Researcher: The target is the restriction endonuclease type IV Mrr domain-containing protein.

Target sequence: MVDRVSEDALRQIRELADLAAATLKSHGFSLAADEFGGFIVEIDAGDDEAGGVYIKWKSPTAVSSKVTELIRSQELKSPFLAQAAQYSSSMQKALANSLKLSGFLVDLEDDMRPFGVRVISQE

Starting minibinder sequence: SPEEERLIAALIHPWVADIIDRKLGPGNPDGEKRAEKFRLLRRLVSASKKSAQAALEVALEIERELQ

Co-folded model of the target and the binder:
């Protein structure tokens, strides 16, 4: 079992998440909502190496529903699946580059969060 | 291509993570649910390093275990 970070640390993590979200909005991105694509901000309050701020792109429901259908039917050679995977990669990079331009230090290499962007700090 | 295979394997991951979140709840301060989610996702990551097919097989196993 992993303990939570302190309340002071959680407050700092929330502030970092809010700054990152505001930055993404200023670059023309929107939070995900309902059936629309957009970014999602997640906070992990764990007091271990996996704790922190994570941002990912949510595909529109029309895209994610078809991805689900293809995975369930085991159609791994589908051109749509390949296109959706490239789309997710491209959106991950767009989010990360936008944050970097605003002085955030980010990490894209966490294999536990593919297509995710970990936000480490703002300089 | 090898990069396309890697990306398709990676795309299976958020599908599985969504299933886990619906069943166990999203990552939260409840350390037991968080640890179980990480355990399941580590199984998936290990499989995805082998192939997209291996990742798919593990993903379907996880879905069945959570039902």
């Amino acid at each position: 079992m992993v303990d939570r970070v302190s309340e002071d640390a959680l407050r700092q993590i929330r502030e970092l998440a809010d700054l990152a979200a505001a930055t993404l909005k200023s670059h023309g991105f929107s939070l995900a909502a309902d059936e629309f694509g957009g970014f999602i901000v997640e906070i992990d309050a764990g007091d271990d190496e996996a704790g922190g701020v994570y941002i990912k792109w949510k595909s529109p429901t029309a895209v994610s529903s078809k991805v689900t259908e293809l995975i369930r039917s085991q159609e791994l050679k589908s051109p749509f699946l390949a296109q959706a995977a490239q789309y997710s990669s491209s959106m991950q990079k767009a989010l990360a580059n936008s944050l970097k331009l605003s002085g955030f230090l980010v990490d894209l290499e966490d294999d536990m969060r593919p297509f995710g962007v970990r936000v480490i700090s703002q300089e | 291509s090898p990069e396309e295979e890697r990306l398709i394997a990676a795309l299976i991951h958020p599908w599985v993570a969504d299933i886990i979140d619906r069943k166990l709840g999203p990552g939260n301060p409840d350390g037991e649910k968080r640890a179980e989610k990480f355990r399941l996702l580590r199984r998936l990551v290990s499989a995805s390093k082998k192939s997209a097919q291996a990742a798919l097989e593990v993903a379907l196993e996880i879905e069945r275990e959570l039902q």

Modeller: All structures and binding changes here are computed predictions, not laboratory measurements.

Researcher: With L11H in the binder, is binding tightened or loosened?

Modeller: Loosened, by prediction, so the starting design remains the current lead. In helix 1, Leu11 nestles against target Val67, Ala84, Ala85 and Phe115. Histidine hydrogen-bonds to the backbone of target Leu81 and Ala85 but loses Phe115. A polar ring probably suits this greasy patch poorly.

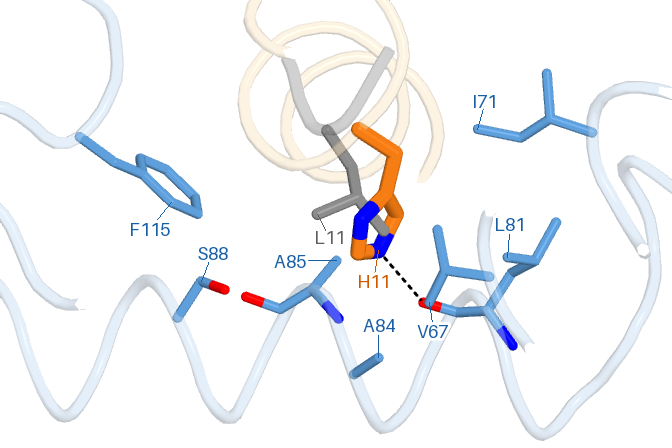
L11H, with the old side chain gray, the new one orange and target residues, including Val67, Ala85 and Phe115, blue. In every panel, a dashed line is a polar contact in that particular model; only those that persist from model to model count as bonds in the text.

Researcher: Should I12Y, P29W and A52Y go into affinity maturation?

Modeller: No, together they undermine predicted binding. Binder Tyr12 still meets target Ile71, and Trp29, in the loop, reaches target Glu42. In helix 3, Tyr52 settles against target Leu76 while binder Gln53 leaves it. The contacts don't single out a culprit.

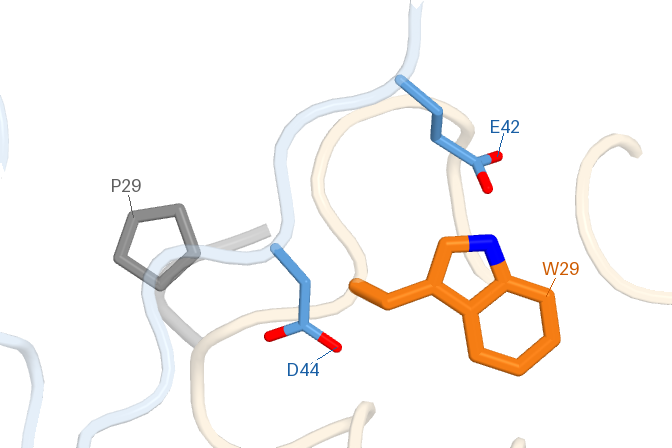
P29W near target Glu42 and Asp44, with the old binder overlaid on the new pose.

Researcher: Assume R34D is introduced. Is binding predicted to drop?

Modeller: Yes, it is. Arg34, in helix 2, forms salt bridges with target Asp44 and Asp48. Aspartate loses both, and binder Phe38 slips off target Ala50. This acidic patch apparently calls for a positive partner.

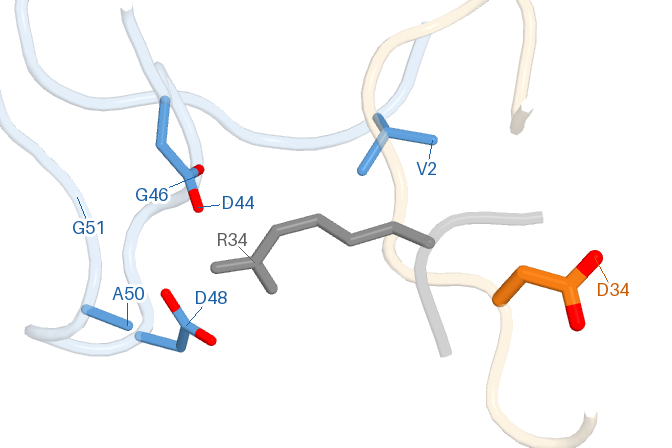
R34D beside target Asp44, Asp48 and Ala50.

Researcher: Is the F38L candidate worse at binding than the current lead?

Modeller: No, it is modelled as equivalent, and the lead stays. Leucine keeps helix 2 touching target Ala50 but loses the ring's contact with Met112. Binder Arg42 gains a salt bridge to target Glu49, perhaps compensating, while binder Gln53 leaves target Leu76.

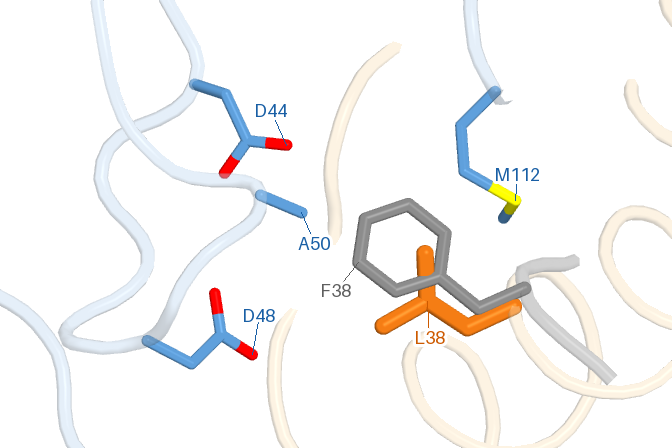
F38L with target Ala50 and Met112.

Researcher: Would A10S, H13F and E63F compromise the binder's hold?

Modeller: Unlikely; the predicted hold is similar, and they aren't kept. Ser10 adds target Pro114 to its Phe115 contact. Phe13 stays on Pro114 but cannot make histidine's hydrogen bond to the target's Met112 backbone. The salt bridge from Glu63 to target Arg72 disappears, and binder Leu11 leaves target Val67.

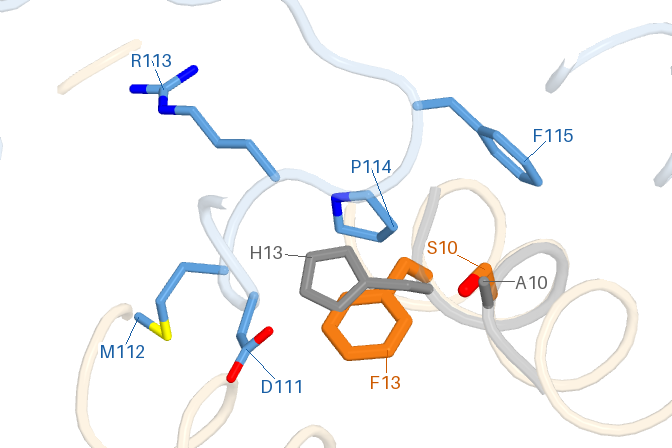
H13F and A10S near target Met112, Pro114 and Phe115.

Researcher: Is E63D likely to hurt the interaction?

Modeller: No, the computed interaction stays level, and the lead keeps Glu63. The shorter aspartate in helix 3 no longer pairs with target Arg72, suggesting that this salt bridge contributes little.

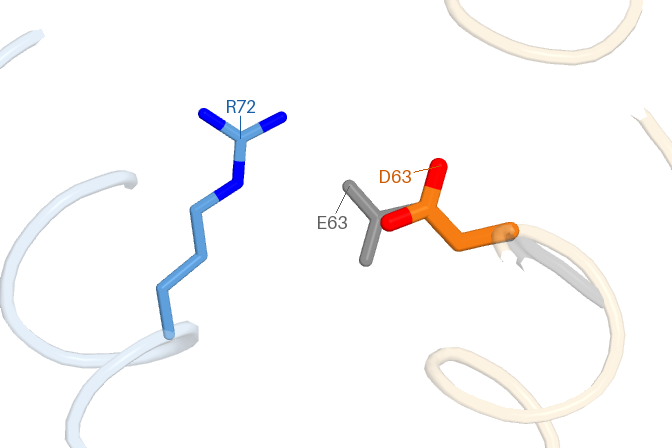
E63D and target Arg72.

Researcher: With I12T, G31A and A52E, does binding tighten or loosen?

Modeller: It loosens sharply in the prediction, so they are discarded. Small, polar Thr12 loses target Ile71, while Ala31 and Glu52 give up only glancing contacts. Binder Glu4 and Ile8 leave target Ala82, and binder Leu7 leaves target Phe115. That loss along helix 1 may outweigh new links from binder Trp15 and Asp21 to target Thr68 and Lys56, though no mutation is isolated.

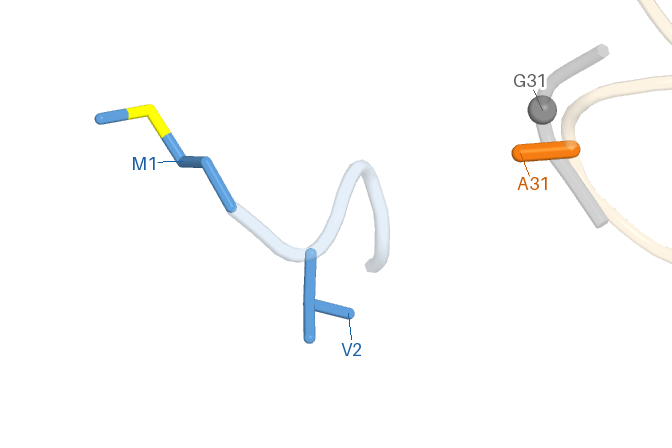
G31A near target Met1 and Val2.

Researcher: Do I8F, H13Y and P29W belong in affinity maturation?

Modeller: They are optional; predicted binding is unaffected, and the lead stands. Tyr13 preserves the hydrogen bond to the target's Met112 backbone, Trp29 bonds to target Glu42, and binder Arg6 to target Gln86. These gains may be offset as binder Phe8 and Glu4 lose target Ala82, and binder Leu7 and Leu11 lose target Phe115.

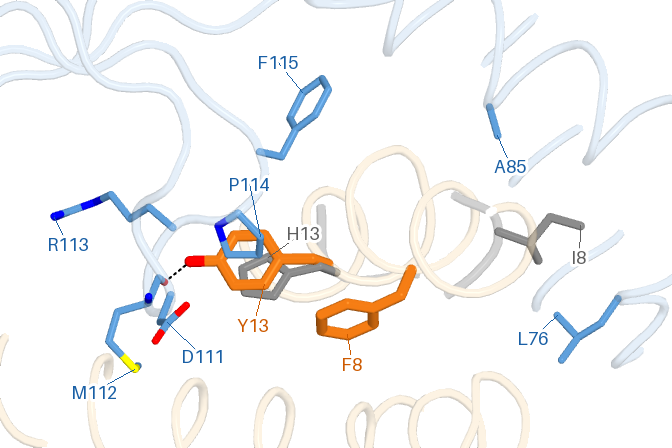
H13Y and I8F with target Ala85, Met112, Arg113 and Pro114.

Researcher: Suppose L11A, P29W and V45H are introduced. Does predicted binding fall?

Modeller: No, it stays level, and none is adopted. Little Ala11 retains only target Ala85, and Trp29 merely brushes the target. His45 hydrogen-bonds to target Asp111, which loses its salt bridge with binder Lys49, and binder Trp15 bonds to target Thr68. A small nonpolar residue at position 11 seems tolerable, at least in this company.

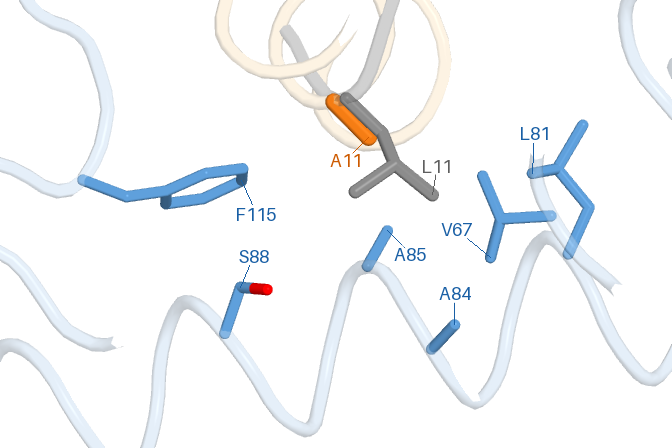
L11A among target Val67, Ala84, Ala85 and Phe115.

Researcher: Does the L56H candidate bind less well than the current lead?

Modeller: Yes, it is predicted to be worse. In helix 3, Leu56 rests against target Ile71, Gln74 and Leu76. Histidine keeps those neighbours and bonds to the Ile71 backbone, but binder Gln53 loses target Leu76. Burying a polar ring may cost more than the bond repays.

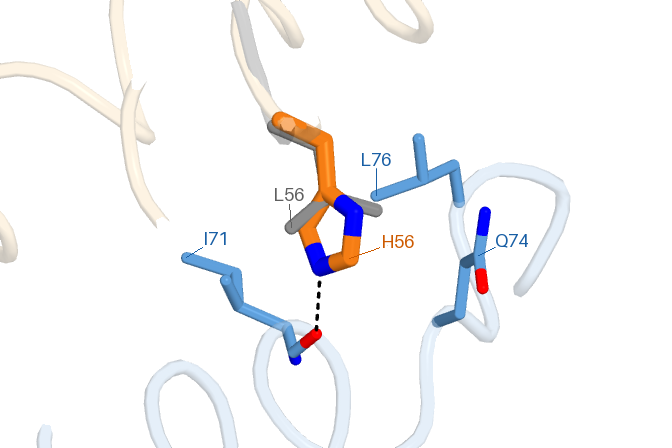
L56H against target Ile71, Gln74 and Leu76.

Researcher: Would N28D weaken the binder's grip?

Modeller: Unlikely; the grip is expected to tighten, and this becomes the current lead. Asn28, in the loop, has no lasting target contact, and aspartate only grazes target Arg4. Charge attraction or a steadier loop might help, but the contacts hardly explain the gain.

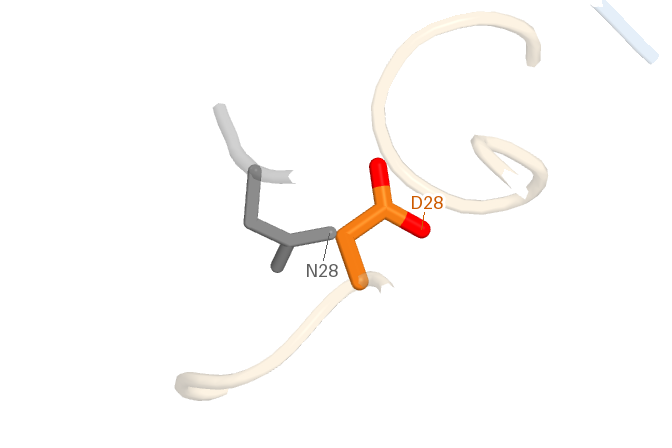
N28D, with the old binder overlaid on the new pose and no target residue close enough to draw.

Researcher: Is L41V likely to harm the interaction?

Modeller: Yes, the modelled interaction suffers, so Leu41 stays. Both side chains touch target Met112. Binder Pro29 and Asp30 gain contacts, while binder Arg34 fits less snugly against target Asp44. Valine's lower helix propensity could unsettle helix 2, but the contacts give no clear answer.

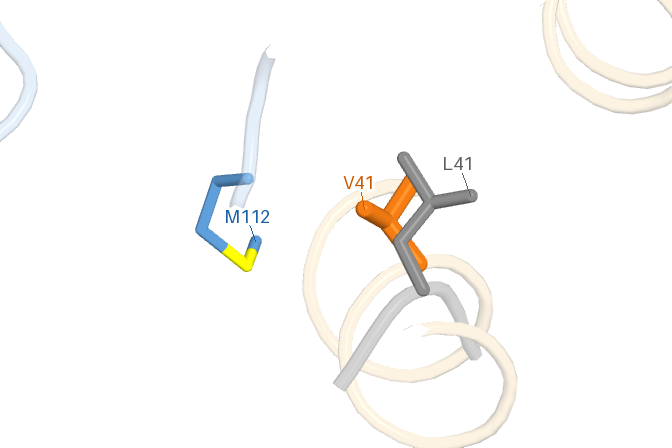
L41V beside target Met112.

Researcher: Does P26A tighten or loosen binding?

Modeller: Seemingly neither, by prediction, so Pro26 remains. Neither side chain engages the target from this loop position, and proline's rigidity appears dispensable.

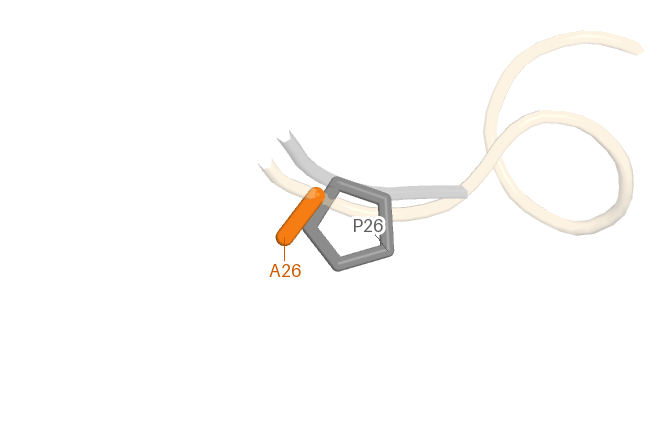
P26A, with no target residue near enough to draw.

Researcher: Should L11F, I12R and D30I go forward?

Modeller: No, predicted binding is far worse. The candidate cannot be placed reliably on the target, so its contacts are unknown. In the lead, Leu11 fills the nonpolar patch, Ile12 meets target Ile71, and Asp30 skims the target's N-terminus. Extra bulk and charge on helix 1 are plausible causes, but the effects can't be separated.

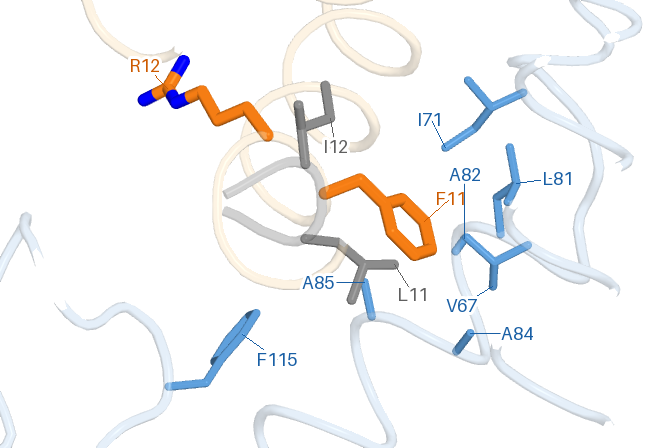
L11F and I12R with target Val67, Ile71, Ala85 and Phe115.

Researcher: Assume R34L is made. Is binding expected to drop?

Modeller: Yes, steeply, leaving no trustworthy modelled arrangement, so Arg34 stays. Leucine cannot form salt bridges with target Asp44 and Asp48. Since neutral and acidic replacements both fare worse, the arginine's own pairing probably matters, beyond simply avoiding repulsion.

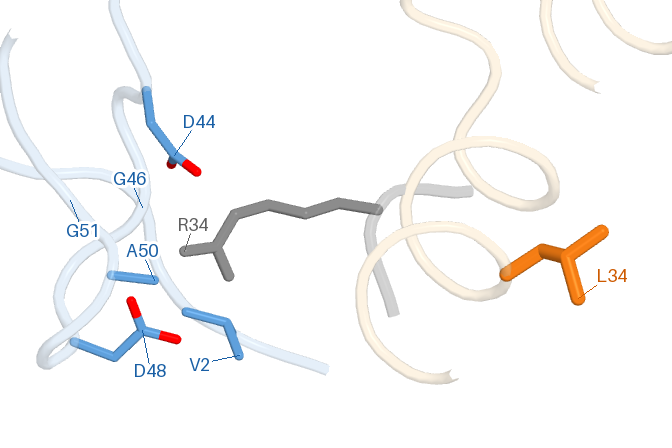
R34L overlaid on the earlier design's pose, near target Asp44 and Asp48.

Researcher: Is the candidate with I12L, W15Y and Q53R worse than the current lead?

Modeller: No, it is predicted to bind better and becomes the lead. Leu12 preserves the nonpolar contact with target Ile71. Tyr15 lies against target Thr68 and Ile71 and hydrogen-bonds to Arg72, which tryptophan simply leaned on. Arg53 keeps target Leu76 and adds a hydrogen bond to Gln74. Binder Leu41 loses target Met112. No mutation can take the credit alone.

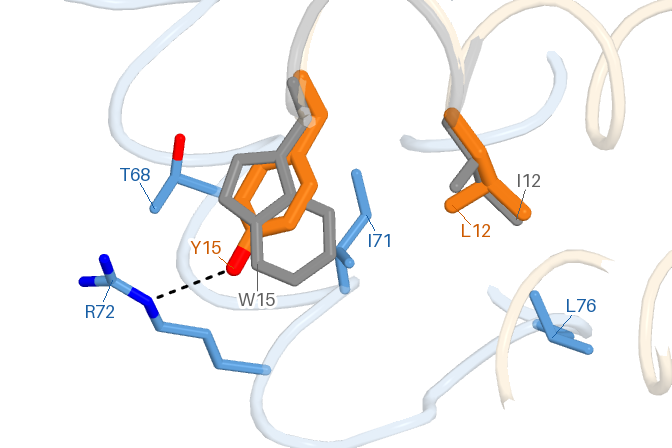
W15Y and I12L near target Thr68, Ile71 and Arg72.

Researcher: Would the reversal R53Q compromise the hold?

Modeller: Unlikely; the computed hold is about the same, and the lead retains Arg53. Glutamine loses the bond to target Gln74 and only brushes Leu76, so that bond seems unnecessary here.

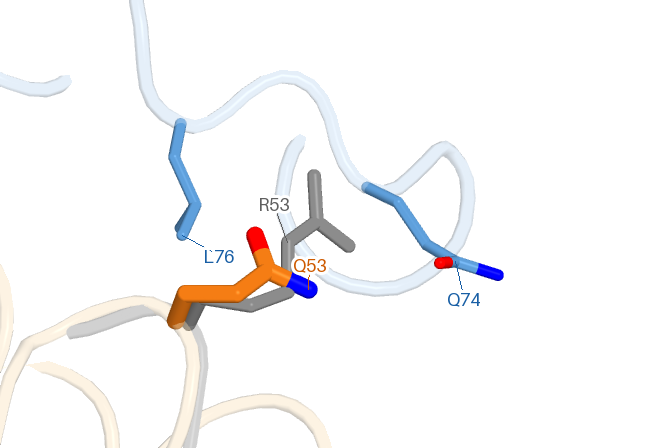
R53Q with target Gln74 and Leu76.

Researcher: Is Y15W likely to hurt the interaction?

Modeller: No, little change is predicted, and Tyr15 stays. Tryptophan still covers target Thr68 and Ile71, hydrogen-bonding to Thr68 instead of Arg72. Either aromatic side chain appears to serve.

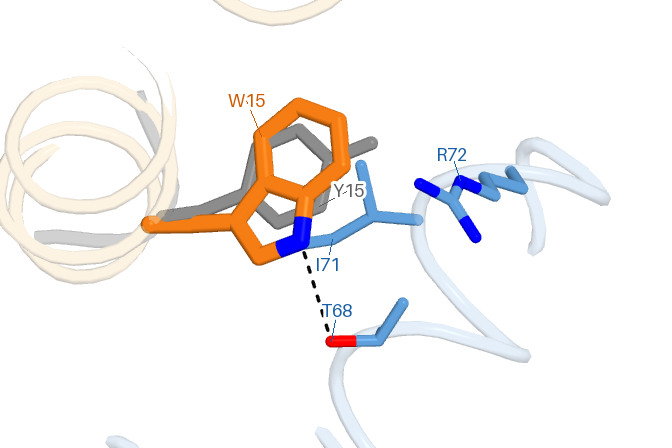
Y15W beside target Thr68, Ile71 and Arg72.

Researcher: With Y15W, D30E and R42Q together, is binding tightened or loosened?

Modeller: Neither, as modelled, so the lead is unchanged. Trp15 again bonds to target Thr68, and the longer Glu30 forms a salt bridge with target Arg4. Against that, binder Gln42 scarcely reaches target Met112, binder His13 loses it entirely, and binder Asp21 approaches the target's like-charged Glu42. Gains and losses may cancel.

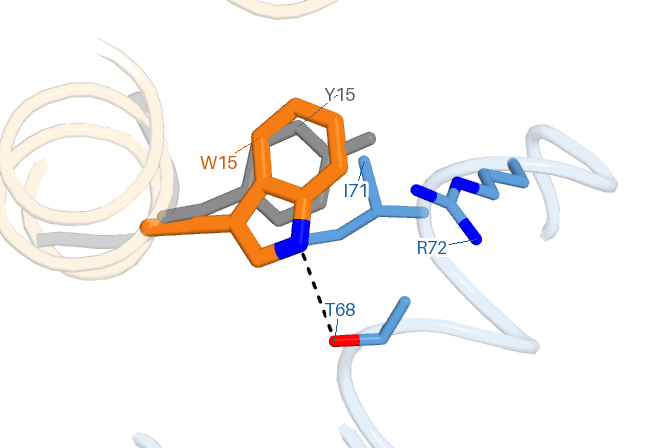
Y15W in this combination, with target Thr68, Ile71 and Arg72.

Researcher: Which design is best overall?

Modeller: The one carrying I12L, W15Y, N28D and Q53R. It is predicted to bind better than the start, with a confidently modelled interface.

Its sequence: SPEEERLIAALLHPYVADIIDRKLGPGDPDGEKRAEKFRLLRRLVSASKKSARAALEVALEIERELQ

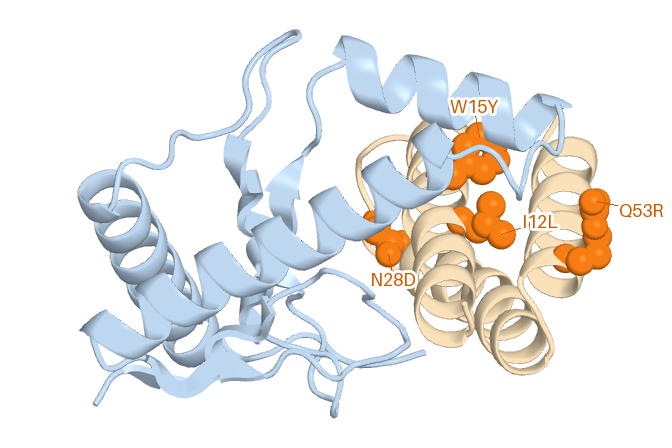
The whole final complex, with the target pale blue, the binder pale orange and the side chains changed by I12L, W15Y, N28D and Q53R as orange spheres.

Researcher: What does this target want from a binder?

Modeller: The predictions most clearly favor binder Arg34, paired with target Asp44 and Asp48. They also favor nonpolar side chains at two sites: binder Leu11 against the target patch around Ala85 and Phe115, and binder Leu56 against target Ile71 and Leu76. Target Ile71 is further covered by leucine or isoleucine at binder position 12 and tyrosine or tryptophan at 15. The binder also does better with aspartate than asparagine at 28, and leucine than valine at 41, for less certain reasons. The polar links from binder Arg53 and Glu63 each look optional.

The predictions argue against removing the positive charge at 34, or putting histidine at 11 or 56, even when it adds hydrogen bonds. Tyrosine, threonine and arginine at 12 also deserve caution, though each appears only alongside other mutations.